The target is a DUF3331 domain-containing protein from Burkholderia.

Target sequence: MPYRNPDEYFQPSDVKVFIVERPEADILVVCWSDPRSGYYGDQIWRLRIASKNGCCALSGKSIRRGDLVFRPATRPLPRNADAMILSGEIPPSS

Starting antibody Fv, with each chain numbered sequentially: VH: QVQLVQSGAEVKKPGSSVKVSCKASGYTFTNSLISWVRQAPGQGLEYLGYIVIEYGLINYNEKFKGRVTITADKSTSTAYMELSSLRSEDTAVYYCARLATRNDYSFSFDVWGQGTMVTVSS VL: DVVMTQSPLSLPVTLGQPASISCRSSQSLDEDDDDDYFNWFQQRPGQSPRRLIYKISNRASGVPDRFSGSGSGTDFTLKISRVEAEDVGVYYCMQILDLPATFGQGTKLEIK

Predicted structure:
């Protein structure tokens, strides 16, 4: 394994995320599986502005406050409410 | 200076189309989201849609879906909004506004264009 | 979409007296660790809207300190400690937690 910084070393390896569909340019339907933060088969994620730093759940890339991300938008607040996917990782469908 | 400068006022007949331009200057155009908002005389602000310039992601208000087209030209730093099948109810001032993201510590429309009056009359 | 409801919609105020405008959102804007999602805009007669308050309580550049914002959750307030003639116009609250951004109906401030 190549060298990894400490933040990458602590990323959860058992989170599974899958984009089920993209019904609108600003809406994703996401399948999410993580024993700690829940299991969701048809979770609605919406385009939002990241309020804090984090990591993209799809790519592992760093997210900075102010980046455009998709986040869970269901209510009541889901256990994975802090999860984010960088909007740039999901190009607009043709 | 960060600026959004819009095209001039237009008088249109019902059934026609209008295309309003919004030229950005003083910042990196691709780092922002441009929203379009209109205001009928004596009324409040009504959202039309937005474009994420970097990726070309576009969202329209469902009320206007099918009649509004939002585009951008990165080479000229200009966003456009076109409204088709005009009706008298579309008489309004049309604004573009920038959302400041990346390295901005606020999430609001911090720069507004001067507005473009569109009058639809027989 | 998140619905923003302002009150009052019309606000006549005597020069030099305080003014207060309320805004309520249809869902909580405290979802994250900060107040980044709530803003106030001022629109003077014949002008474009301008940013007045961002992050609930931060004054935008050039906004006098007689303007203040407060609130949390679903309830927010804009206050003007001493109304001046230049404060005439319409005030809008706005949320940007859930895109697209949505505005309140507006509060028209007038000198009586």
């Amino acid at each position: 394994m190549p060298y990894r910084n400490p933040d990458e070393y602590f990323q959860p390896s058992d989170v599974k995320v899958f984009i089920v569909e993209r019904p609108e340019a600003d809406i994703l339907v996401v399948c999410w599986s993580d024993p700690r933060s829940g299991y969701y088969g048809d979770q609605i994620w919406r385009l939002r502005i990241a309020s804090k730093n984090g990591c993209c759940a799809l790519s592992g890339k760093s997210i900075r406050r102010g980046d455009l991300v998709f986040r869970p938008a269901t209510r009541p607040l889901p256990r994975n409410a802090d999860a984010m996917i960088l909007s740039g990782e999901i190009p607009p469908s043709s | 200076q960060v600026q959004l400068v819009q095209s001039g006022a237009e008088v249109k007949k019902p059934g026609s189309s209008v295309k309003v331009s919004c030229k950005a200057s003083g910042y990196t155009f691709t780092n922002s989201l441009i929203s379009w908002v209109r205001q009928a005389p004596g009324q409040g602000l009504e959202y039309l849609g937005y474009i994420v310039i970097e990726y070309g992601l576009i969202n329209y208000n469902e009320k206007f879906k099918g009649r509004v087209t939002i585009t951008a030209d990165k080479s000229t730093s200009t966003a456009y909004m076109e409204l088709s099948s005009l009706r008298s109810e579309d008489t309004a001032v049309y604004y573009c506004a920038r959302l400041a993201t990346r390295n901005d510590y606020s999430f609001s429309f911090d720069v507004w264009g001067q507005g473009t009056m569109v009058t639809v009359s027989s | 979409d998140v619905v923003m409801t302002q009150s009052p919609l019309s606000l006549p105020v005597t020069l030099g007296q305080p003014a207060s405008i309320s805004c309520r959102s249809s869902q909580s804007l405290d979802e994250d660790d900060d107040d980044d999602y709530f803003n106030w805009f001022q629109q003077r007669p014949g002008q474009s809207p301008r940013r007045l308050i961002y992050k609930i309580s931060n004054r935008a550049s050039g906004v006098p300190d007689r303007f203040s914002g407060s609130g949390s959750g679903t309830d927010f307030t804009l206050k003007i400690s001493r109304v001046e003639a230049e404060d005439v116009g319409v005030y809008y609250c706005m949320q940007i937690l859930d895109l697209p951004a949505t505005f309140g109906q507006g509060t028209k401030l007038e000198i009586k």

All structures and binding changes here are computed, with designs judged by a score of the predicted interface and not by experiment.

The first design carries VH I58W, in CDR-H2, and is predicted to leave binding about the same. The isoleucine only grazes target A25, and the much larger tryptophan does no more. Elsewhere, VL Y37 loses its contacts with target I49 and S51, at no evident cost. Extra bulk seems to offer little when it finds no new surface to cover. The starting sequence remains the parent, meaning the best design so far and the one on which the next substitution is made.

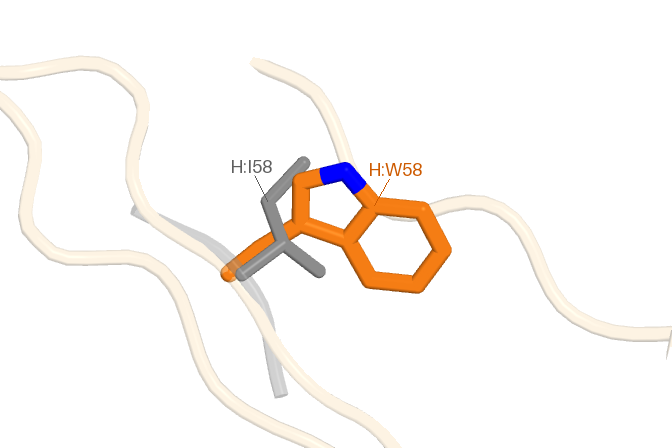
VH I58W is shown with the old side chain in gray and the new one in orange; target residues are blue in close-ups, but none is near enough to appear here. Each close-up shows one of several predicted models, with close polar atoms joined by dashes; the discussion ignores those that don't recur across predictions.

VL Y37D, in CDR-L1, is predicted to diminish binding. In the parent, the tyrosine hydrogen bonds to the backbone of target I49 and rests against target S51. With aspartate, the model cannot settle on a reliable pose, so there are no new contacts to interpret. A plausible reading is that a short, charged side chain replaces neither the reach nor the packing surface of the ring. The tyrosine stays.

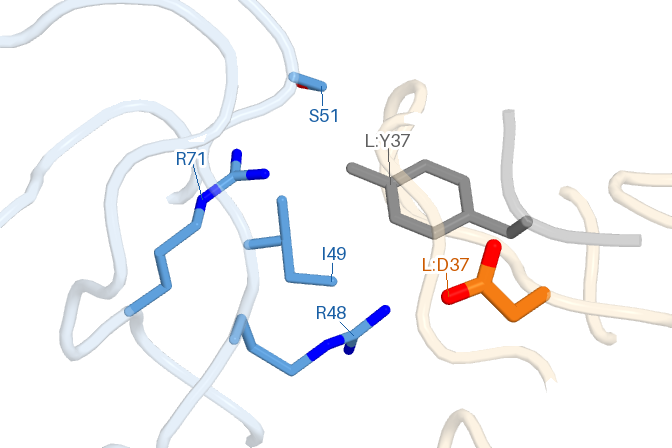
VL Y37D is shown with target R48, I49, S51 and R71.

With VH E54D, in CDR-H2, the design is about level with the parent by the score. The substitution keeps the negative charge and shortens the side chain by one carbon, and neither acid has a steady partner on the target. Farther away, VL L97 gains packing against target R48 while VL Y37 loses its packing against target S51. The parent is unchanged.

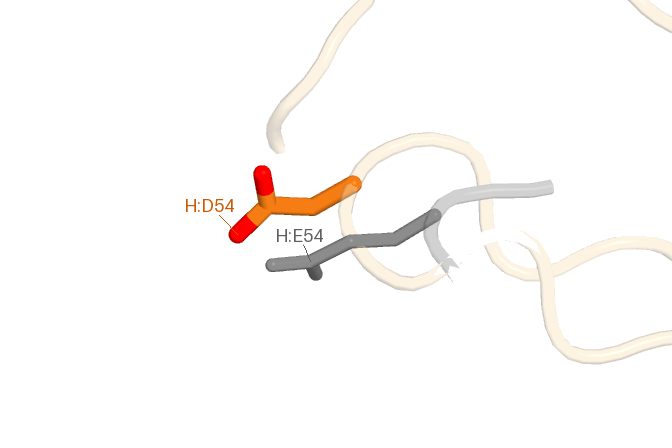
VH E54D is shown with no target residue close enough to be drawn.

The next design introduces VL E31Y in CDR-L1 and is predicted to boost binding. The glutamate forms a salt bridge with target R48. The tyrosine gives this up and engages a target loop, hydrogen bonding to the backbone of P72 and packing against A73, R75 and L77. VL L97 also comes to lie against target R48, while VL Y37 loses contact with target S51.

Tyrosine probably suits this loop because it can do two jobs: its ring covers nonpolar surface, including the carbon stem of an arginine, and its hydroxyl can pair with exposed backbone. This design becomes the parent.

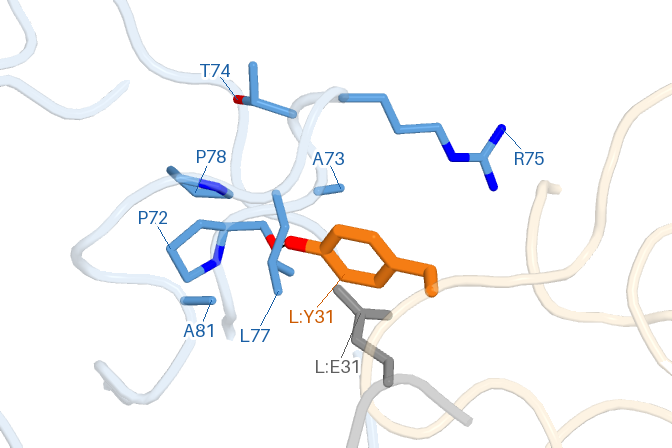
VL E31Y is shown beside target P72, A73, T74, R75, L77, P78 and A81.

At the same position, VL Y31D is predicted to destabilize the complex. The aspartate makes a salt bridge with target R71, but the hydrogen bond to target P72 and the packing along that loop disappear. New contacts from VH F107 to target A50 and S51 do not make up the difference. Surface salt bridges compete with water, which may be why one is worth less here than a well-seated ring. The parent keeps VL Y31.

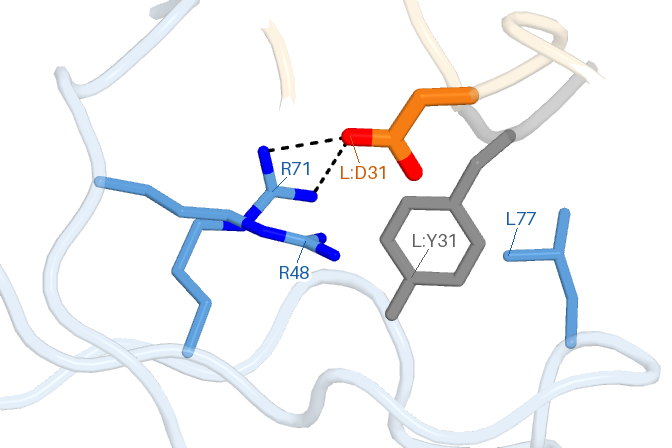
VL Y31D is shown with target R48, R71 and L77, the old binder laid onto the new pose.

A design with VL Y31L is inferior to the parent by the score. Leucine merely brushes target R75, where tyrosine lies along the loop and bonds to its backbone. Among other changes, VH V52 loses its packing against target L68, and VH R102 its salt bridge with target D67. Hydrophobicity alone appears insufficient at this position, since leucine lacks the length, flat face and hydroxyl of tyrosine. The substitution is dropped.

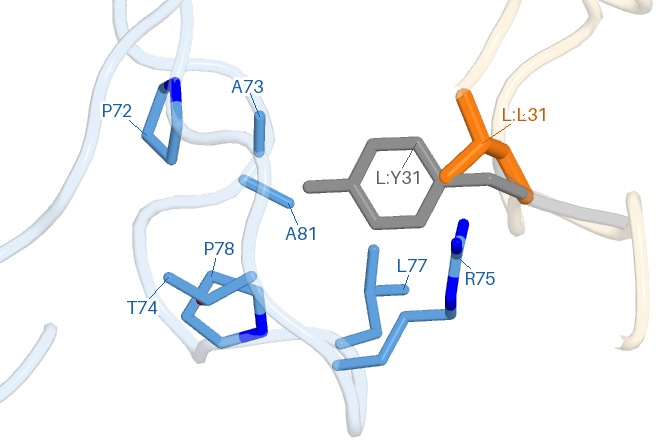
VL Y31L is shown against the target loop, including P72, A73, T74, R75 and L77.

In CDR-L3, VL L99R is predicted to diminish binding. The parent's leucine makes only glancing contact with target D26. Arginine forms a salt bridge with that residue and packs against target I27, but it also brings its positive charge close to target R46. VH L57 gains a contact with target R22, whereas the salt bridge from VL D98 to target R48 and the packing of VH V52 against target L68 are lost. Repulsion and disturbed contacts likely outweigh the new pairing, so a charge is best judged against all its neighbours. The leucine is retained.

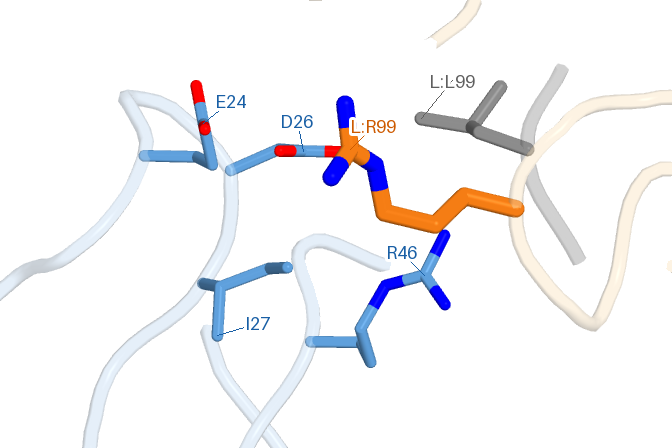
VL L99R is shown among target E24, D26, I27 and R46.

VH Y55F, in CDR-H2, makes little difference to the predicted stability of the complex. Tyrosine lies against S87 and G88 in a target helix, and phenylalanine keeps the contact with G88. Nearby, VH L57 no longer touches target A25. Because the two side chains differ only by a hydroxyl, the result suggests that this group contributes little here. The parent stays as it is.

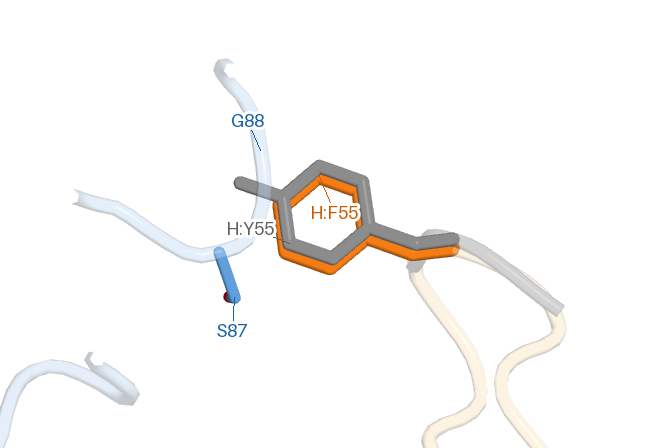
VH Y55F is shown next to target S87 and G88.

Turning to CDR-H3, VH R102Y scores about the same as the parent. The arginine packs against target G66 and forms a salt bridge with target D67. Tyrosine spreads over target R64, G66 and D67 and hydrogen bonds to D67, while VH T101 also meets target G66. The exchange of a charge pair for broader packing appears roughly even, so a longer list of contacts need not mean a better design. The substitution is not carried forward.

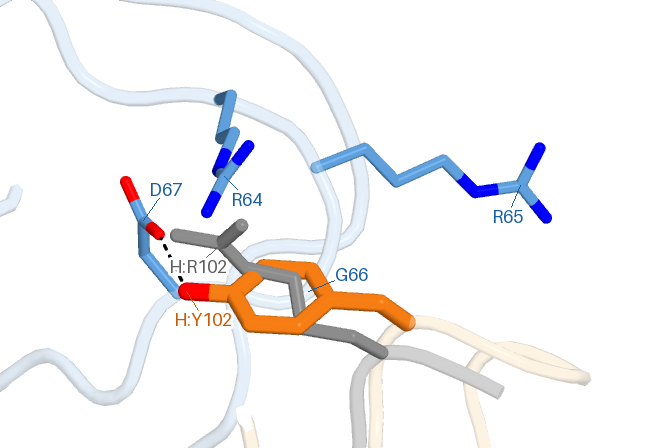
VH R102Y is shown with target R64, R65, G66 and D67.

VL L97E, in CDR-L3, is predicted to destabilize the complex severely. The leucine packs against target R48 and hydrogen bonds to it through its own backbone. An acid might seem a natural partner for that arginine, yet the glutamate design yields no trustworthy pose. The cause is therefore uncertain, although the nonpolar side chain may help hold the loop where its backbone can meet R48. The parent keeps its leucine.

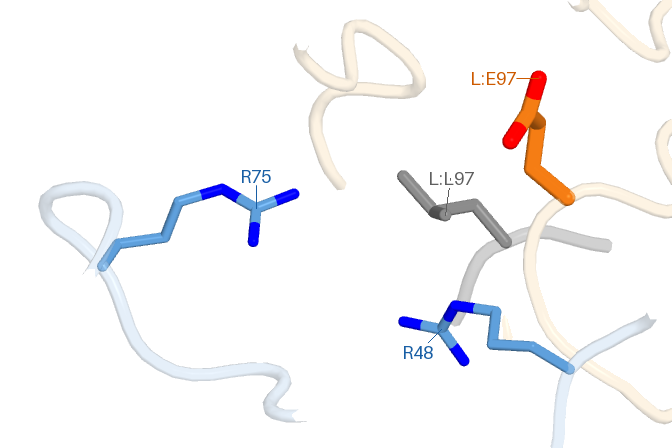
VL L97E is shown with target R48 and R75.

The design bearing VH D104Y, in CDR-H3, is superior to the parent by the score. The aspartate has no consistent contact with the target, whereas the tyrosine residue makes a backbone hydrogen bond to target R65. In addition, VH Y50 gains a hydrogen bond to target D26, and VH F107 packs against target S51. Since the new bond at VH 104 uses the backbone, the benefit may come from how the loop sits as much as from the ring itself. This design, now carrying both VL E31Y and VH D104Y, becomes the parent.

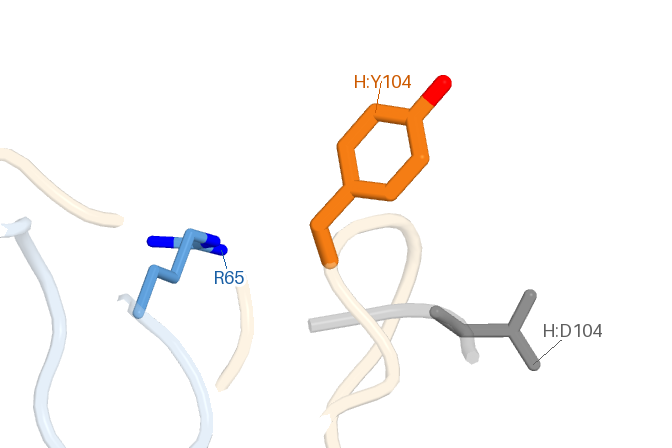
VH D104Y is shown with target R65, the old binder laid onto the new pose.

Back in CDR-L1, VL S28Y is predicted to diminish binding sharply. The serine makes a backbone hydrogen bond to target R75, which the tyrosine replaces with packing against the same residue. VL Y31 also loses a hydrogen bond to the backbone of target T74, and VH T101 loses contact with target L68. A small residue here probably lets CDR-L1 approach the target loop closely, and a bulky ring may disturb that fit. The serine stays.

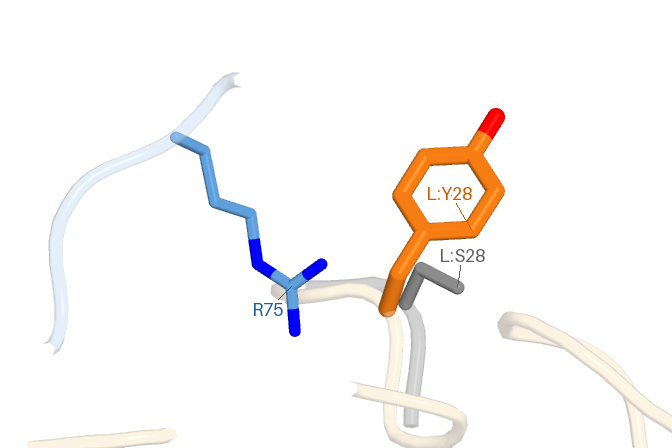
VL S28Y is shown beside target R75.

For VL N58S, in CDR-L2, predicted binding is essentially unchanged. Neither asparagine nor serine engages the target in a sustained way, which fits a neutral exchange of small polar residues. VH Y104 picks up packing against target R65, without a clear advantage. The parent is retained.

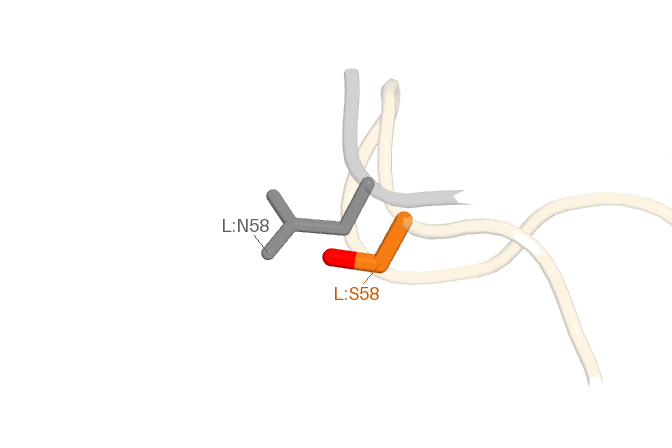
VL N58S is shown with no target residue within drawing range.

With VH Y55D, the design is inferior by the score. The ring that rests on target S87 and G88 is gone, and the aspartate sits near the like charge of target D67 in a shifted pose. VH L33 and Y50 now contact target G66, and VH Y50 also packs against target I49. However, VH Y50, V52 and L57 lose their contacts with target D26, L68 and A25, respectively. Given that phenylalanine is tolerated, the likely causes are loss of the ring and arrival of a negative charge, which this design cannot separate. VH Y55 is kept.

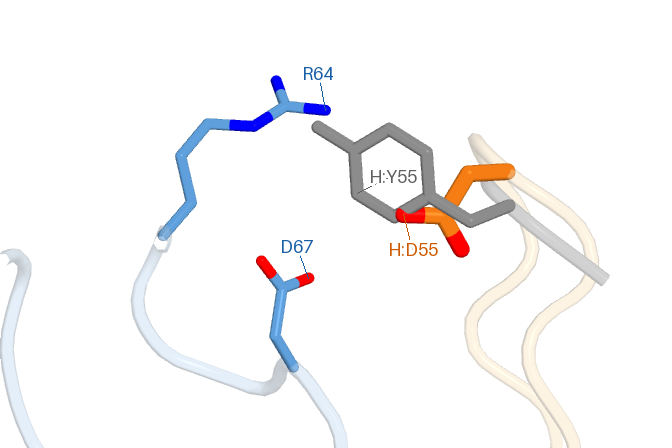
VH Y55D is shown with target R64 and D67, the old binder laid onto the new pose.

VL F38L, in CDR-L1, is predicted to stabilize the complex. Neither residue has a steady contact with the target. Elsewhere, VH Y104 gains packing against target R65 and VH F107 loses it against target S51, a trade that does not clearly explain the improvement. The smaller side chain may let neighbouring loops settle differently, but that is conjecture. The substitution is carried into the new parent.

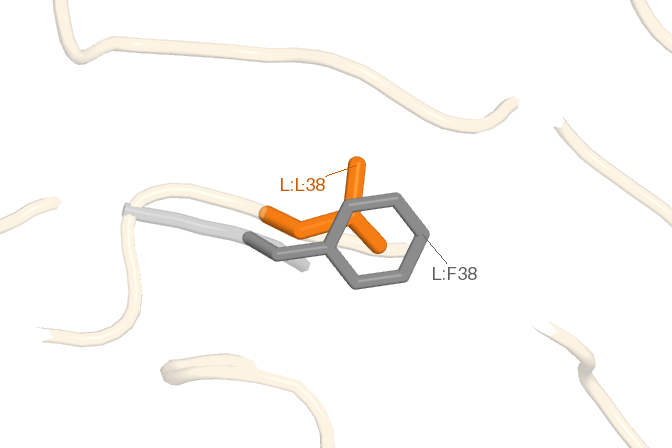
VL F38L is shown with no target residue near enough to be drawn.

VL Y31E, which restores the starting residue at that position, is predicted to diminish binding. In this parent, the tyrosine hydrogen bonds to the backbone of target P72 and T74 and packs against P72, A73, R75 and L77. Glutamate trades all this for salt bridges with target R48 and R75. CDR-H3 gains some packing, but VL S28 and Y37 lose their hydrogen bonds to target R75 and R71, VH L33 leaves target L68, and VL D32 comes near the like charge of target D82. As with aspartate, charge pairing seems a poor replacement for the tyrosine's fit, and the parent stands.

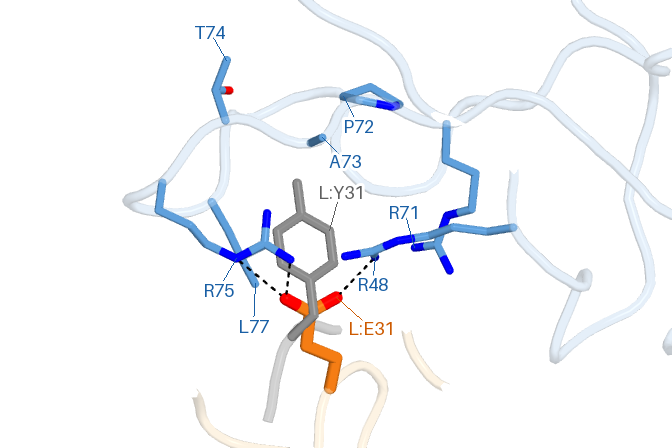
VL Y31E is shown with target R48, R71, P72, A73, T74, R75 and L77.

The best design overall combines VL E31Y, VH D104Y and VL F38L. It is far superior to the starting antibody by the score, and its interface is predicted with confidence.

Final sequence: VH: QVQLVQSGAEVKKPGSSVKVSCKASGYTFTNSLISWVRQAPGQGLEYLGYIVIEYGLINYNEKFKGRVTITADKSTSTAYMELSSLRSEDTAVYYCARLATRNYYSFSFDVWGQGTMVTVSS VL: DVVMTQSPLSLPVTLGQPASISCRSSQSLDYDDDDDYLNWFQQRPGQSPRRLIYKISNRASGVPDRFSGSGSGTDFTLKISRVEAEDVGVYYCMQILDLPATFGQGTKLEIK

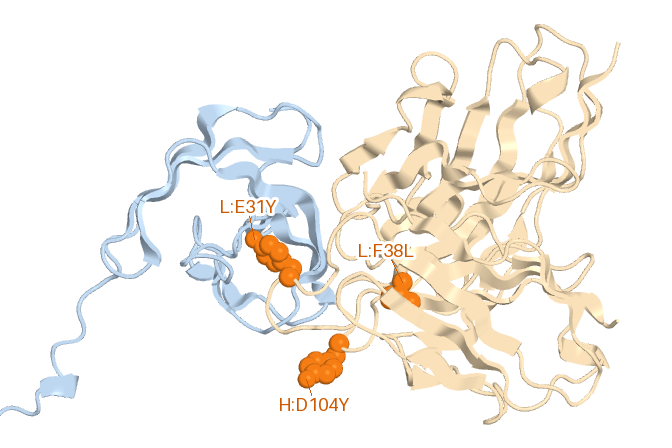
The final complex is shown with the target in pale blue, the binder in pale orange and the side chains that differ from the start as orange spheres.

Against this target, the predictions favor a binder whose CDR-L1 fits closely along the target loop from P72 to L77. Tyrosine at VL 31 supplies both packing and bonds to the target backbone, and it outperforms glutamate, aspartate and leucine. Around it, the predictions favor keeping the small serine at VL 28 next to target R75, the tyrosine at VL 37, and the leucine at VL 97 against target R48. Acids do have a place in the final model, where VL D32 pairs with target R71 and VL D98 with target R46 and R48.

In VH, the predictions favor an aromatic ring at position 55 against the target helix at G88, with or without a hydroxyl, and tyrosine over aspartate at position 104 beside target R65. Target L47, I49 and L68 are covered by largely nonpolar side chains, including VH L33, Y50, V52, L57, L99 and F107 and VL I96, though none of these is tested by substitution. Leucine is preferred to phenylalanine at VL 38, apparently through an indirect effect.

The changes to avoid, by these predictions, are acids at VL 31, 37 and 97 or at VH 55, arginine at VL 99, and a bulky ring at VL 28. Although the site is rich in arginine, the modelled interface favors keeping close packing and backbone hydrogen bonds over trading them for additional charge.